The target was a TonB C-terminal domain-containing protein from the Bacteroidota/Chlorobiota group.

Target sequence: MAKSIFLLFFSFFLFSSAYSQDVLKSAEQMPEPVGGLKAFYDYISANLKYPEDAKAKKIEGRVHVTFIVEADGSLSNVQVSKGLGSGCDEEAIRLIKSAPKWSAGKQGGSPVRVEVTRPITFKL

Starting minibinder sequence: MSEEEKEKIREMMEMYKEQFEGFKKHLLKIIKSIEDEKEKKSYIDFLEFMRDDYEDKQDELQEKLNQ

Co-folded model of the target and the binder:
């Protein structure tokens, strides 16, 4: 009795862990923002709040933000892979976390989790 | 890195270059046809953003070739 229950829990745990760790860096169909890349960057342009410290120091450049596009199109695990500092990194994260959904990537016709990196430009 | 792996990276760089140049050519035609200055600027900003993304990809691949 106890061995059978343990095997069921063990199988469920392994299946869940394997599923949650399948994040691709490339897929047959890459994820795209709903509305296209132009709509995504129009959102960025309209909502970017230049950090006051960065503005005062005249810091310009690109923050590279890496995130997962989930199988349902939601964005998760938002991280800065190459930053600018002075508040720009935090602002780039905020923009991605608030961004509209993306279309999920697909592999073999099935939606998959895909890691993407996008530049967010800070220009005065 | 093997010479075969380096050649695959060079092929990928050329593919991205051709894709970007085609996109740029198409987008410039659209920009030329736009009369509204705000709309035109929106498309110019989009082209600049896509160029930055393309340049970042090329720099990344070039770094791999230099290792």

All structures and binding outcomes here were computed, not measured.

The first variant changed binder Tyr43 to Asp. The tyrosine, in the binder's second helix like every position tried, had rested against target Lys38. The binder with this replacement was predicted to underperform the starting design, which remained the baseline. No reliable bound arrangement emerged, so the cause was uncertain, though aspartate offers little packing surface and tends to destabilize the middle of a helix.

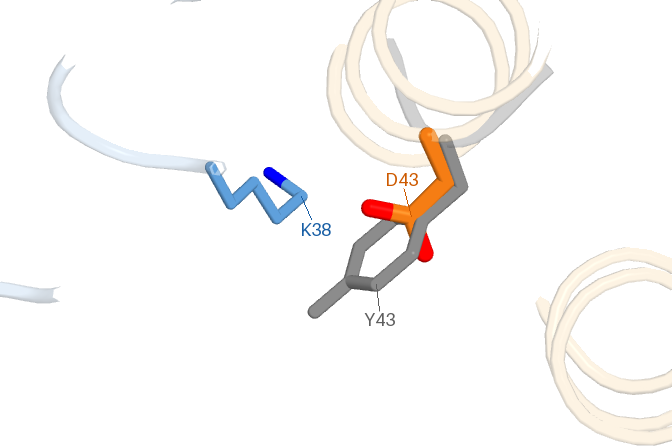
Tyr43 to Asp beside target Lys38, with the old side chain in gray, the new one in orange and target residues in blue. Here and below, any dashes link polar atoms that lie close in one sampled model; only those that persist from model to model count as bonds in the text.

Binder Asp52 to Gly removed a side chain that lay against target Arg62 and formed a salt bridge with it, alongside a backbone hydrogen bond. With this replacement, the modelled complex seemed more tightly bound, and the variant became the baseline. Gly52 only grazed Arg62, but the binder shifted: its Phe46 reached target Tyr41, its Phe49 reached target Ile44, and its Glu48 paired with target Lys123. Removing the side chain probably let the helix settle into a better fit.

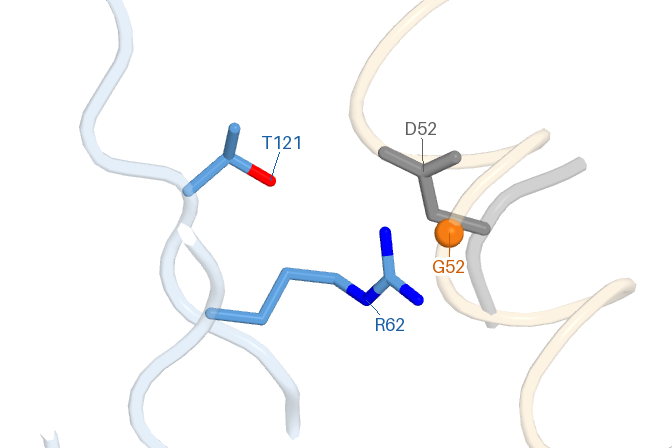
Asp52 to Gly, with target Arg62 and Thr121.

Binder Asp53, which formed a salt bridge with target Arg118, was changed to Met. Relative to the baseline, this made the predicted interaction much weaker, and Asp53 was kept. The binder could not be placed with confidence. A long, nonpolar side chain may have been a poor substitute for a compact, polar one beside the arginine.

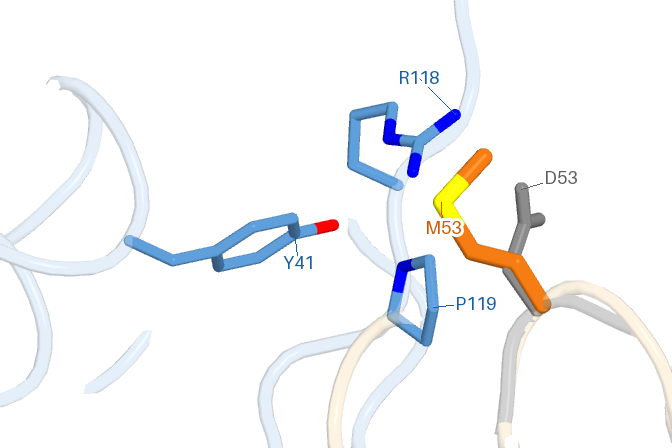
Asp53 to Met, overlaid on the baseline pose, with target Tyr41, Arg118 and Pro119.

One variant combined binder Phe46 to Leu with Glu55 to Met. The phenylalanine had packed against Leu37, Lys38 and Tyr41 on a target helix, while the glutamate had paired with Arg62 on a target strand. Together the replacements greatly weakened the predicted interaction, and neither was kept. There was no dependable model of the complex. An aromatic ring and a charge had been removed at once, so this variant could not apportion the loss between them.

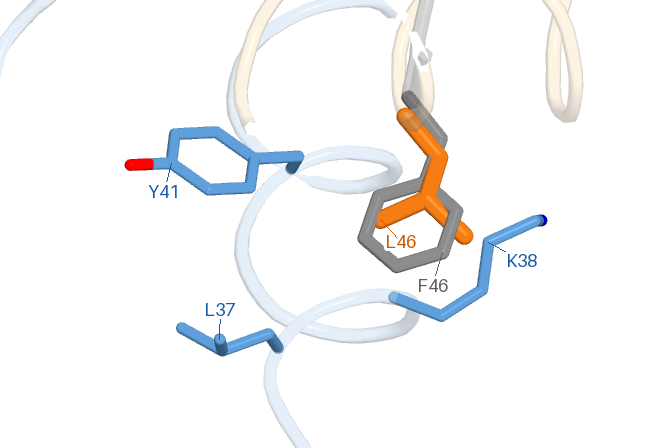
Phe46 to Leu, overlaid on the baseline pose, with target Leu37, Lys38 and Tyr41.

Binder Asp53 to Tyr exchanged the salt-bridge partner of target Arg118 for an aromatic residue. This binder was predicted to underperform the baseline and was set aside. Its placement on the target was uncertain. Tyrosine can stack against arginine and form hydrogen bonds, but its ring may have been too bulky for this spot.

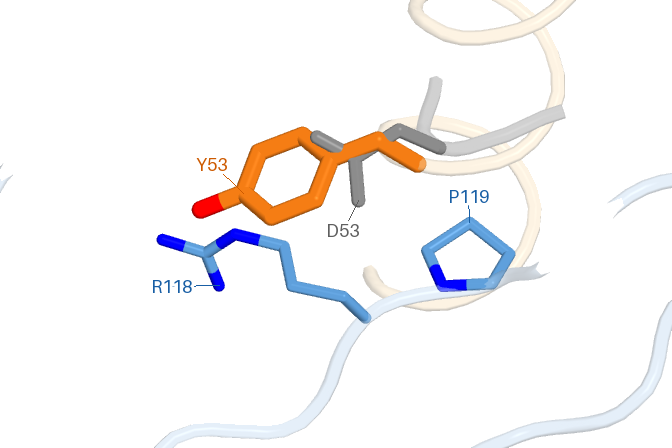
Asp53 to Tyr, with target Arg118 and Pro119.

Binder Phe49 to Asp altered a residue that sat between target helix and strand, touching Tyr41, Ile44 and Thr121. With this replacement, the complex was predicted to be far more loosely bound, and the baseline stood. No convincing binding mode was found. A likely reason was the cost of stripping water from a short, charged side chain among uncharged, partly hydrophobic neighbours.

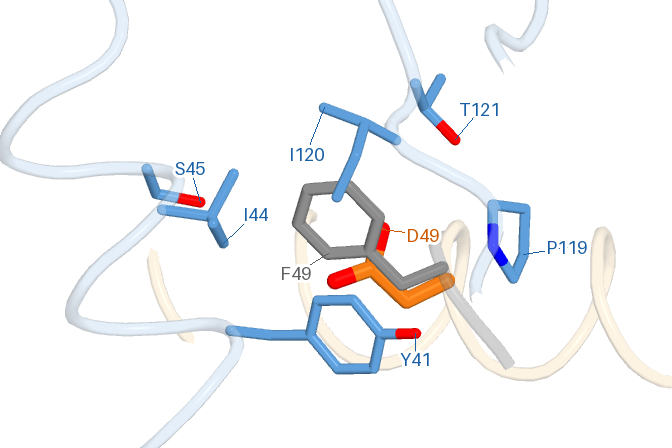
Asp49 in place of Phe49, overlaid on the baseline pose, with target Tyr41, Ile44, Ser45, Pro119, Ile120 and Thr121.

Binder Asp56 was changed to Phe. The aspartate had lain against target Arg62 in a salt bridge and had hydrogen-bonded to target His64. Relative to the baseline, the replacement made the predicted interaction stronger, and it was carried forward. Phe56 packed against His64, Thr117 and Pro119 on the target's strands, and binder Glu48 now also rested on target Lys123. Histidine and proline rings make good partners for an aromatic face, and that packing probably outweighed the lost polar contacts.

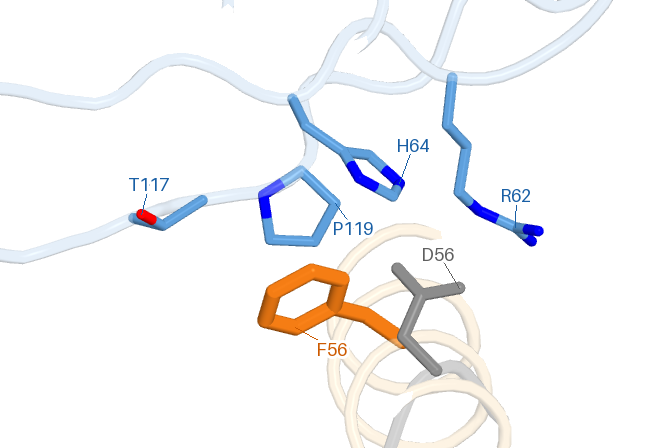
Asp56 to Phe, with target Arg62, His64, Thr117 and Pro119.

Binder Asp53 to Met was then tried with Phe56 in place. In this baseline, the aspartate touched and hydrogen-bonded to target Tyr41 as well as pairing with target Arg118. The replacement was predicted to weaken the interaction severely and was dropped. The model again gave no trustworthy placement. Methionine could supply neither of those polar interactions, which plausibly contributed.

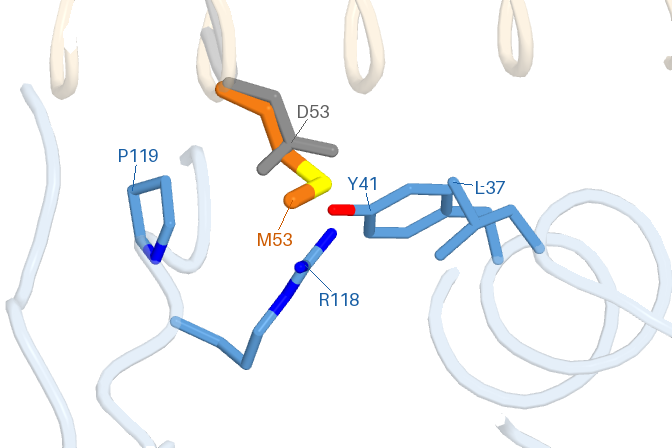
Asp53 to Met, overlaid on the baseline pose, with target Leu37, Tyr41, Arg118 and Pro119.

Binder Glu55 to Ile put a branched hydrocarbon where a salt bridge to target Arg62 had been. The resulting binder was predicted to fall far short of the baseline, so Glu55 stayed. Ile55 hardly reached Arg62. Elsewhere, binder Glu48 lost both its packing and its salt bridge with target Lys123, and binder Phe56 came off target Pro119. The spread of these losses suggested that the Glu55 salt bridge helped hold the helix in position.

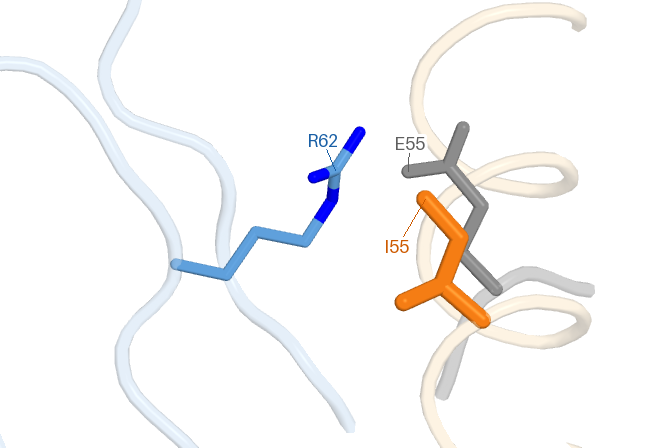
Glu55 to Ile, with target Arg62.

Binder Phe46 to Leu was tested alone, changing the residue that covered target Leu37, Lys38 and Tyr41. With leucine there, the modelled complex seemed much more loosely bound, and the replacement was discarded. The binder had no well-defined position. Since leucine is also hydrophobic, the site probably needed the reach and flat face of an aromatic ring.

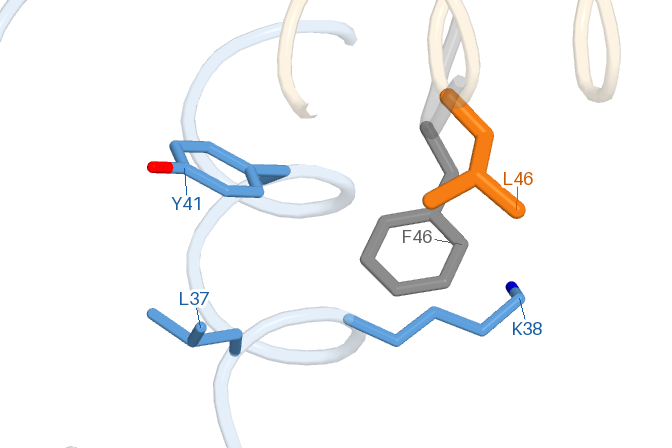
Phe46 to Leu, with target Leu37, Lys38 and Tyr41.

Binder Phe46 to Ile was paired with Glu55 to Phe, again altering the residue against target Leu37, Lys38 and Tyr41 and the partner of target Arg62. Relative to the baseline, the pair made the predicted interaction far weaker, and both original residues were retained. No credible complex was obtained. The effects could not be separated, though the result agreed with the single replacements at these positions.

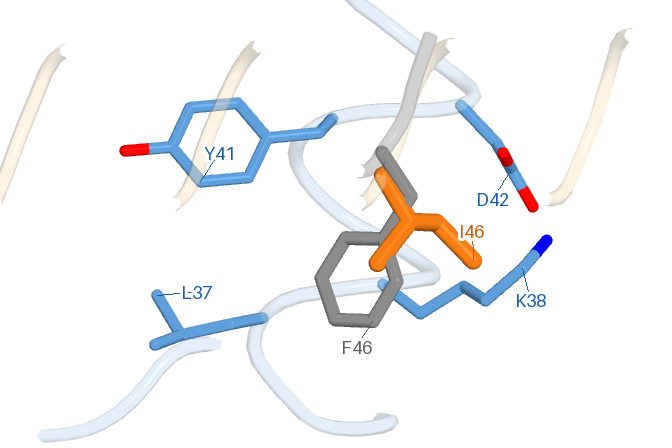
Phe46 to Ile, overlaid on the baseline pose, with target Leu37, Lys38, Tyr41 and Asp42.

Binder Asp53 to Asn kept the shape of the residue contacting target Tyr41 and Arg118 but removed its charge. This left the predicted interaction essentially alone, and the baseline was unchanged. Asn53 still packed against Tyr41 and hydrogen-bonded to it, while the salt bridge to Arg118 disappeared. Set beside the methionine and tyrosine variants, this suggested that small size and polarity mattered more here than negative charge.

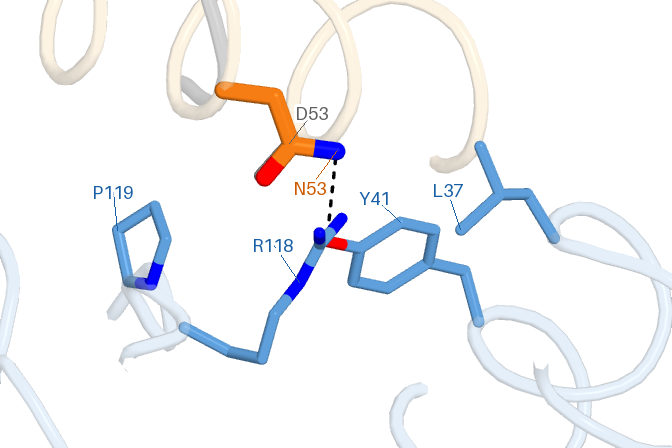
Asp53 to Asn, with target Leu37, Tyr41, Arg118 and Pro119.

Binder Phe49 to Thr placed a small, neutral, polar residue where the ring had touched target Tyr41, Ile44 and Thr121. This binder was predicted to roughly match the baseline and was not adopted. Thr49 still touched Tyr41 and made a hydrogen bond to Thr121. The pose moved, bringing binder Phe56 against target Lys82. Binder Ser42 lost its hydrogen bond to target Asp42, binder Asp45 lost its bond to target Ser45, and binder Glu48 no longer packed on target Lys123. Gains and losses apparently balanced, so position 49 did not seem to require a ring.

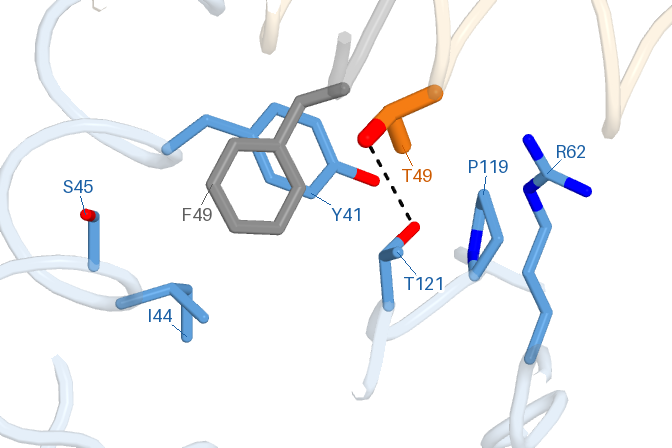
Phe49 to Thr, with target Tyr41, Ile44, Ser45, Arg62, Pro119 and Thr121.

Binder Asp45, which hydrogen-bonded to target Ser45, was changed to Ser. With this replacement, the predicted complex seemed more loosely bound, and Asp45 was kept. The new serine preserved the hydrogen bond, binder Phe49 gained contact with target Ile120, and binder Glu48 lost its packing on target Lys123. These modest changes did not clearly explain the decline.

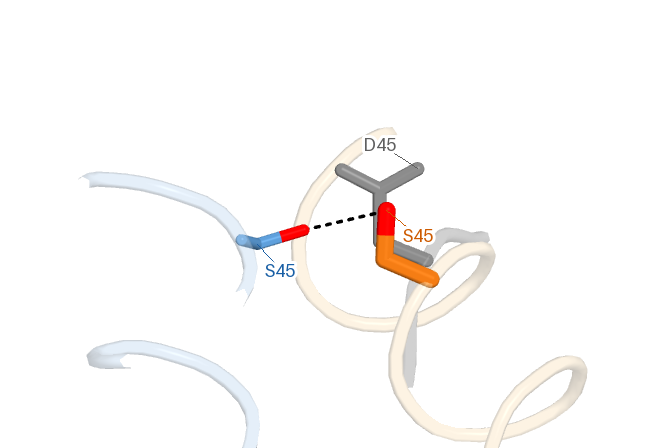
Binder Asp45 to Ser, with target Ser45.

Binder Phe46 to Tyr was combined with Phe49 to Gln. The former ring had covered target Leu37, Lys38 and Tyr41, and the latter target Tyr41, Ile44 and Thr121. Relative to the baseline, the pair made the predicted interaction stronger, and both were carried forward. Tyr46 packed against target Lys38, Tyr41 and Asp42. Gln49 kept the phenylalanine's partners, added target Ser45, and hydrogen-bonded to the backbone of Thr121. Meanwhile, binder Ser42 lost its hydrogen bonds to target Lys38 and Asp42, and binder Tyr43 left Lys38. Tyrosine preserved the ring, and glutamine could both pack and satisfy a backbone group on the target strand. Either might have helped, but neither was tested alone.

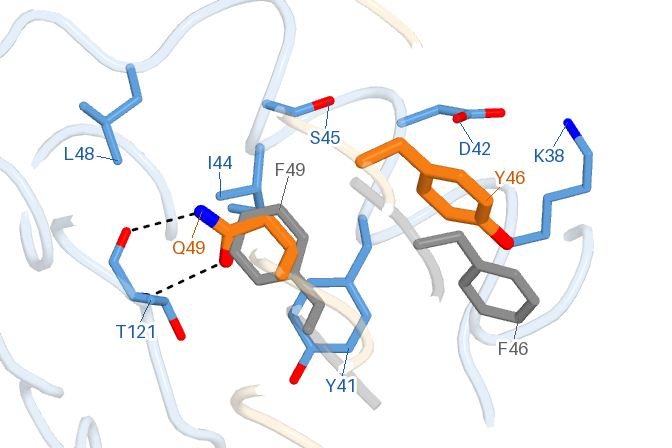
Phe46 to Tyr and Phe49 to Gln, with target Lys38, Tyr41, Asp42, Ile44, Ser45, Leu48 and Thr121.

Binder Glu60 to Lys reversed the charge of a residue with no persistent target contact. The replacement strengthened the predicted interaction, and this variant became the baseline. Lys60 made no lasting contact either, so the interface did not account for the gain. One possibility was that it eased charge repulsion along an acidic stretch of the binder's own helix.

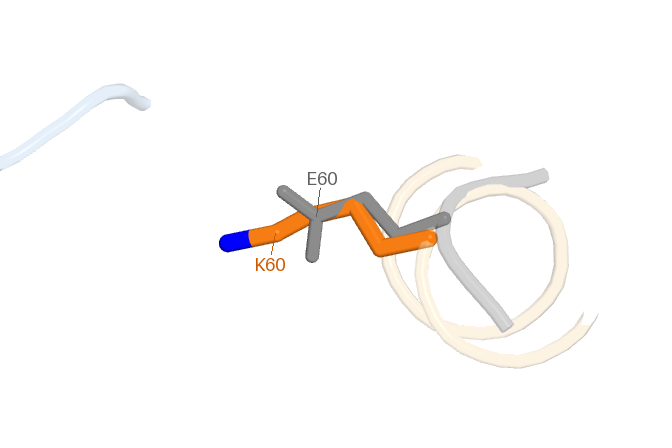
Glu60 to Lys, with no target residue near enough to be drawn.

Binder Asp53 to Met was tried on this baseline, where the aspartate still packed against and hydrogen-bonded to target Tyr41 and paired with target Arg118. The binder with methionine was predicted to underperform the baseline, and Asp53 remained. This time the side chain could be placed, lying against target Leu37, Tyr41, Arg118 and Pro119, but without the hydrogen bond or salt bridge. Broader nonpolar contact apparently did not make up for the loss of a compact polar group.

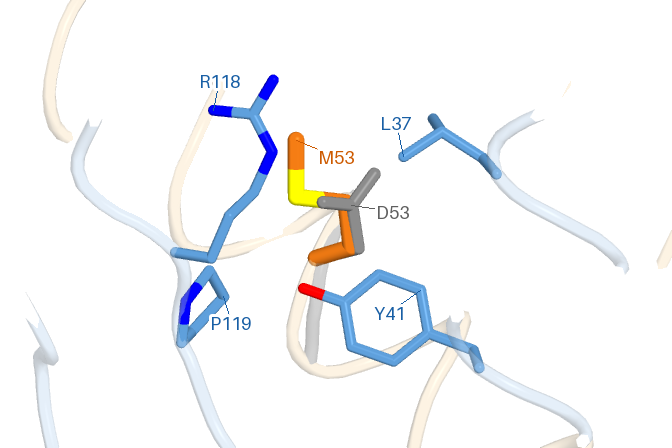
Asp53 to Met, with target Leu37, Tyr41, Arg118 and Pro119.

The best design overall carried Phe46 to Tyr, Phe49 to Gln, Asp52 to Gly, Asp56 to Phe and Glu60 to Lys. It was predicted to bind far better than the starting design, with a confidently modelled interface.

Final sequence: MSEEEKEKIREMMEMYKEQFEGFKKHLLKIIKSIEDEKEKKSYIDYLEQMRGDYEFKQDKLQEKLNQ

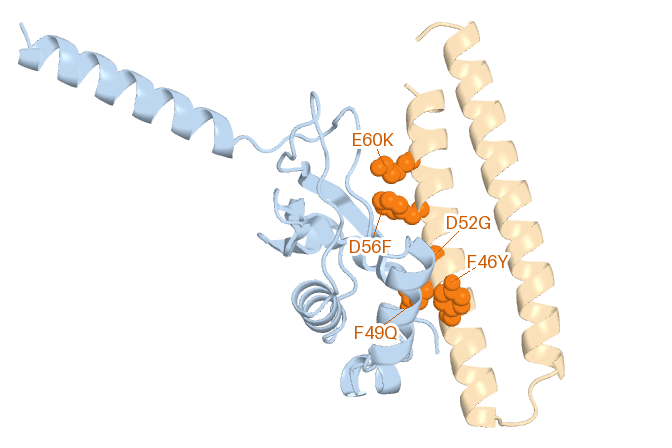
The whole final complex, with the target in pale blue, the binder in pale orange and the side chains that differ from the start as orange spheres.

For this target, the predictions favored a binder helix spanning the helical surface around Tyr41 and the neighbouring strands. They favored an aromatic ring at binder position 46, against target Lys38 and Tyr41, and another at 56, against target His64, Thr117 and Pro119. Between these, target Tyr41 was the central partner, also touched by binder Gln49, Met50 and Asp53. Position 49 accepted neutral side chains of varied size, with the glutamine that accompanied Tyr46 bonding to the target backbone at Thr121. Position 53 suited a small polar residue, Asp or Asn, able to hydrogen-bond to Tyr41.

Near target Arg62, the models preferred glycine at binder position 52 and glutamate at 55, and binder Asp59 also paired with that arginine in the final complex. Binder Glu48 rested against target Lys123. Tyr43, Asp45 and Lys60 were each preferred over the alternative examined, for less clear reasons. The predictions argued against aliphatic residues at 46, aspartate at 43 or 49, large residues at 53 and hydrophobic ones at 55. They also cautioned against preserving every salt bridge, since giving up those at 52 and 56 improved predicted binding.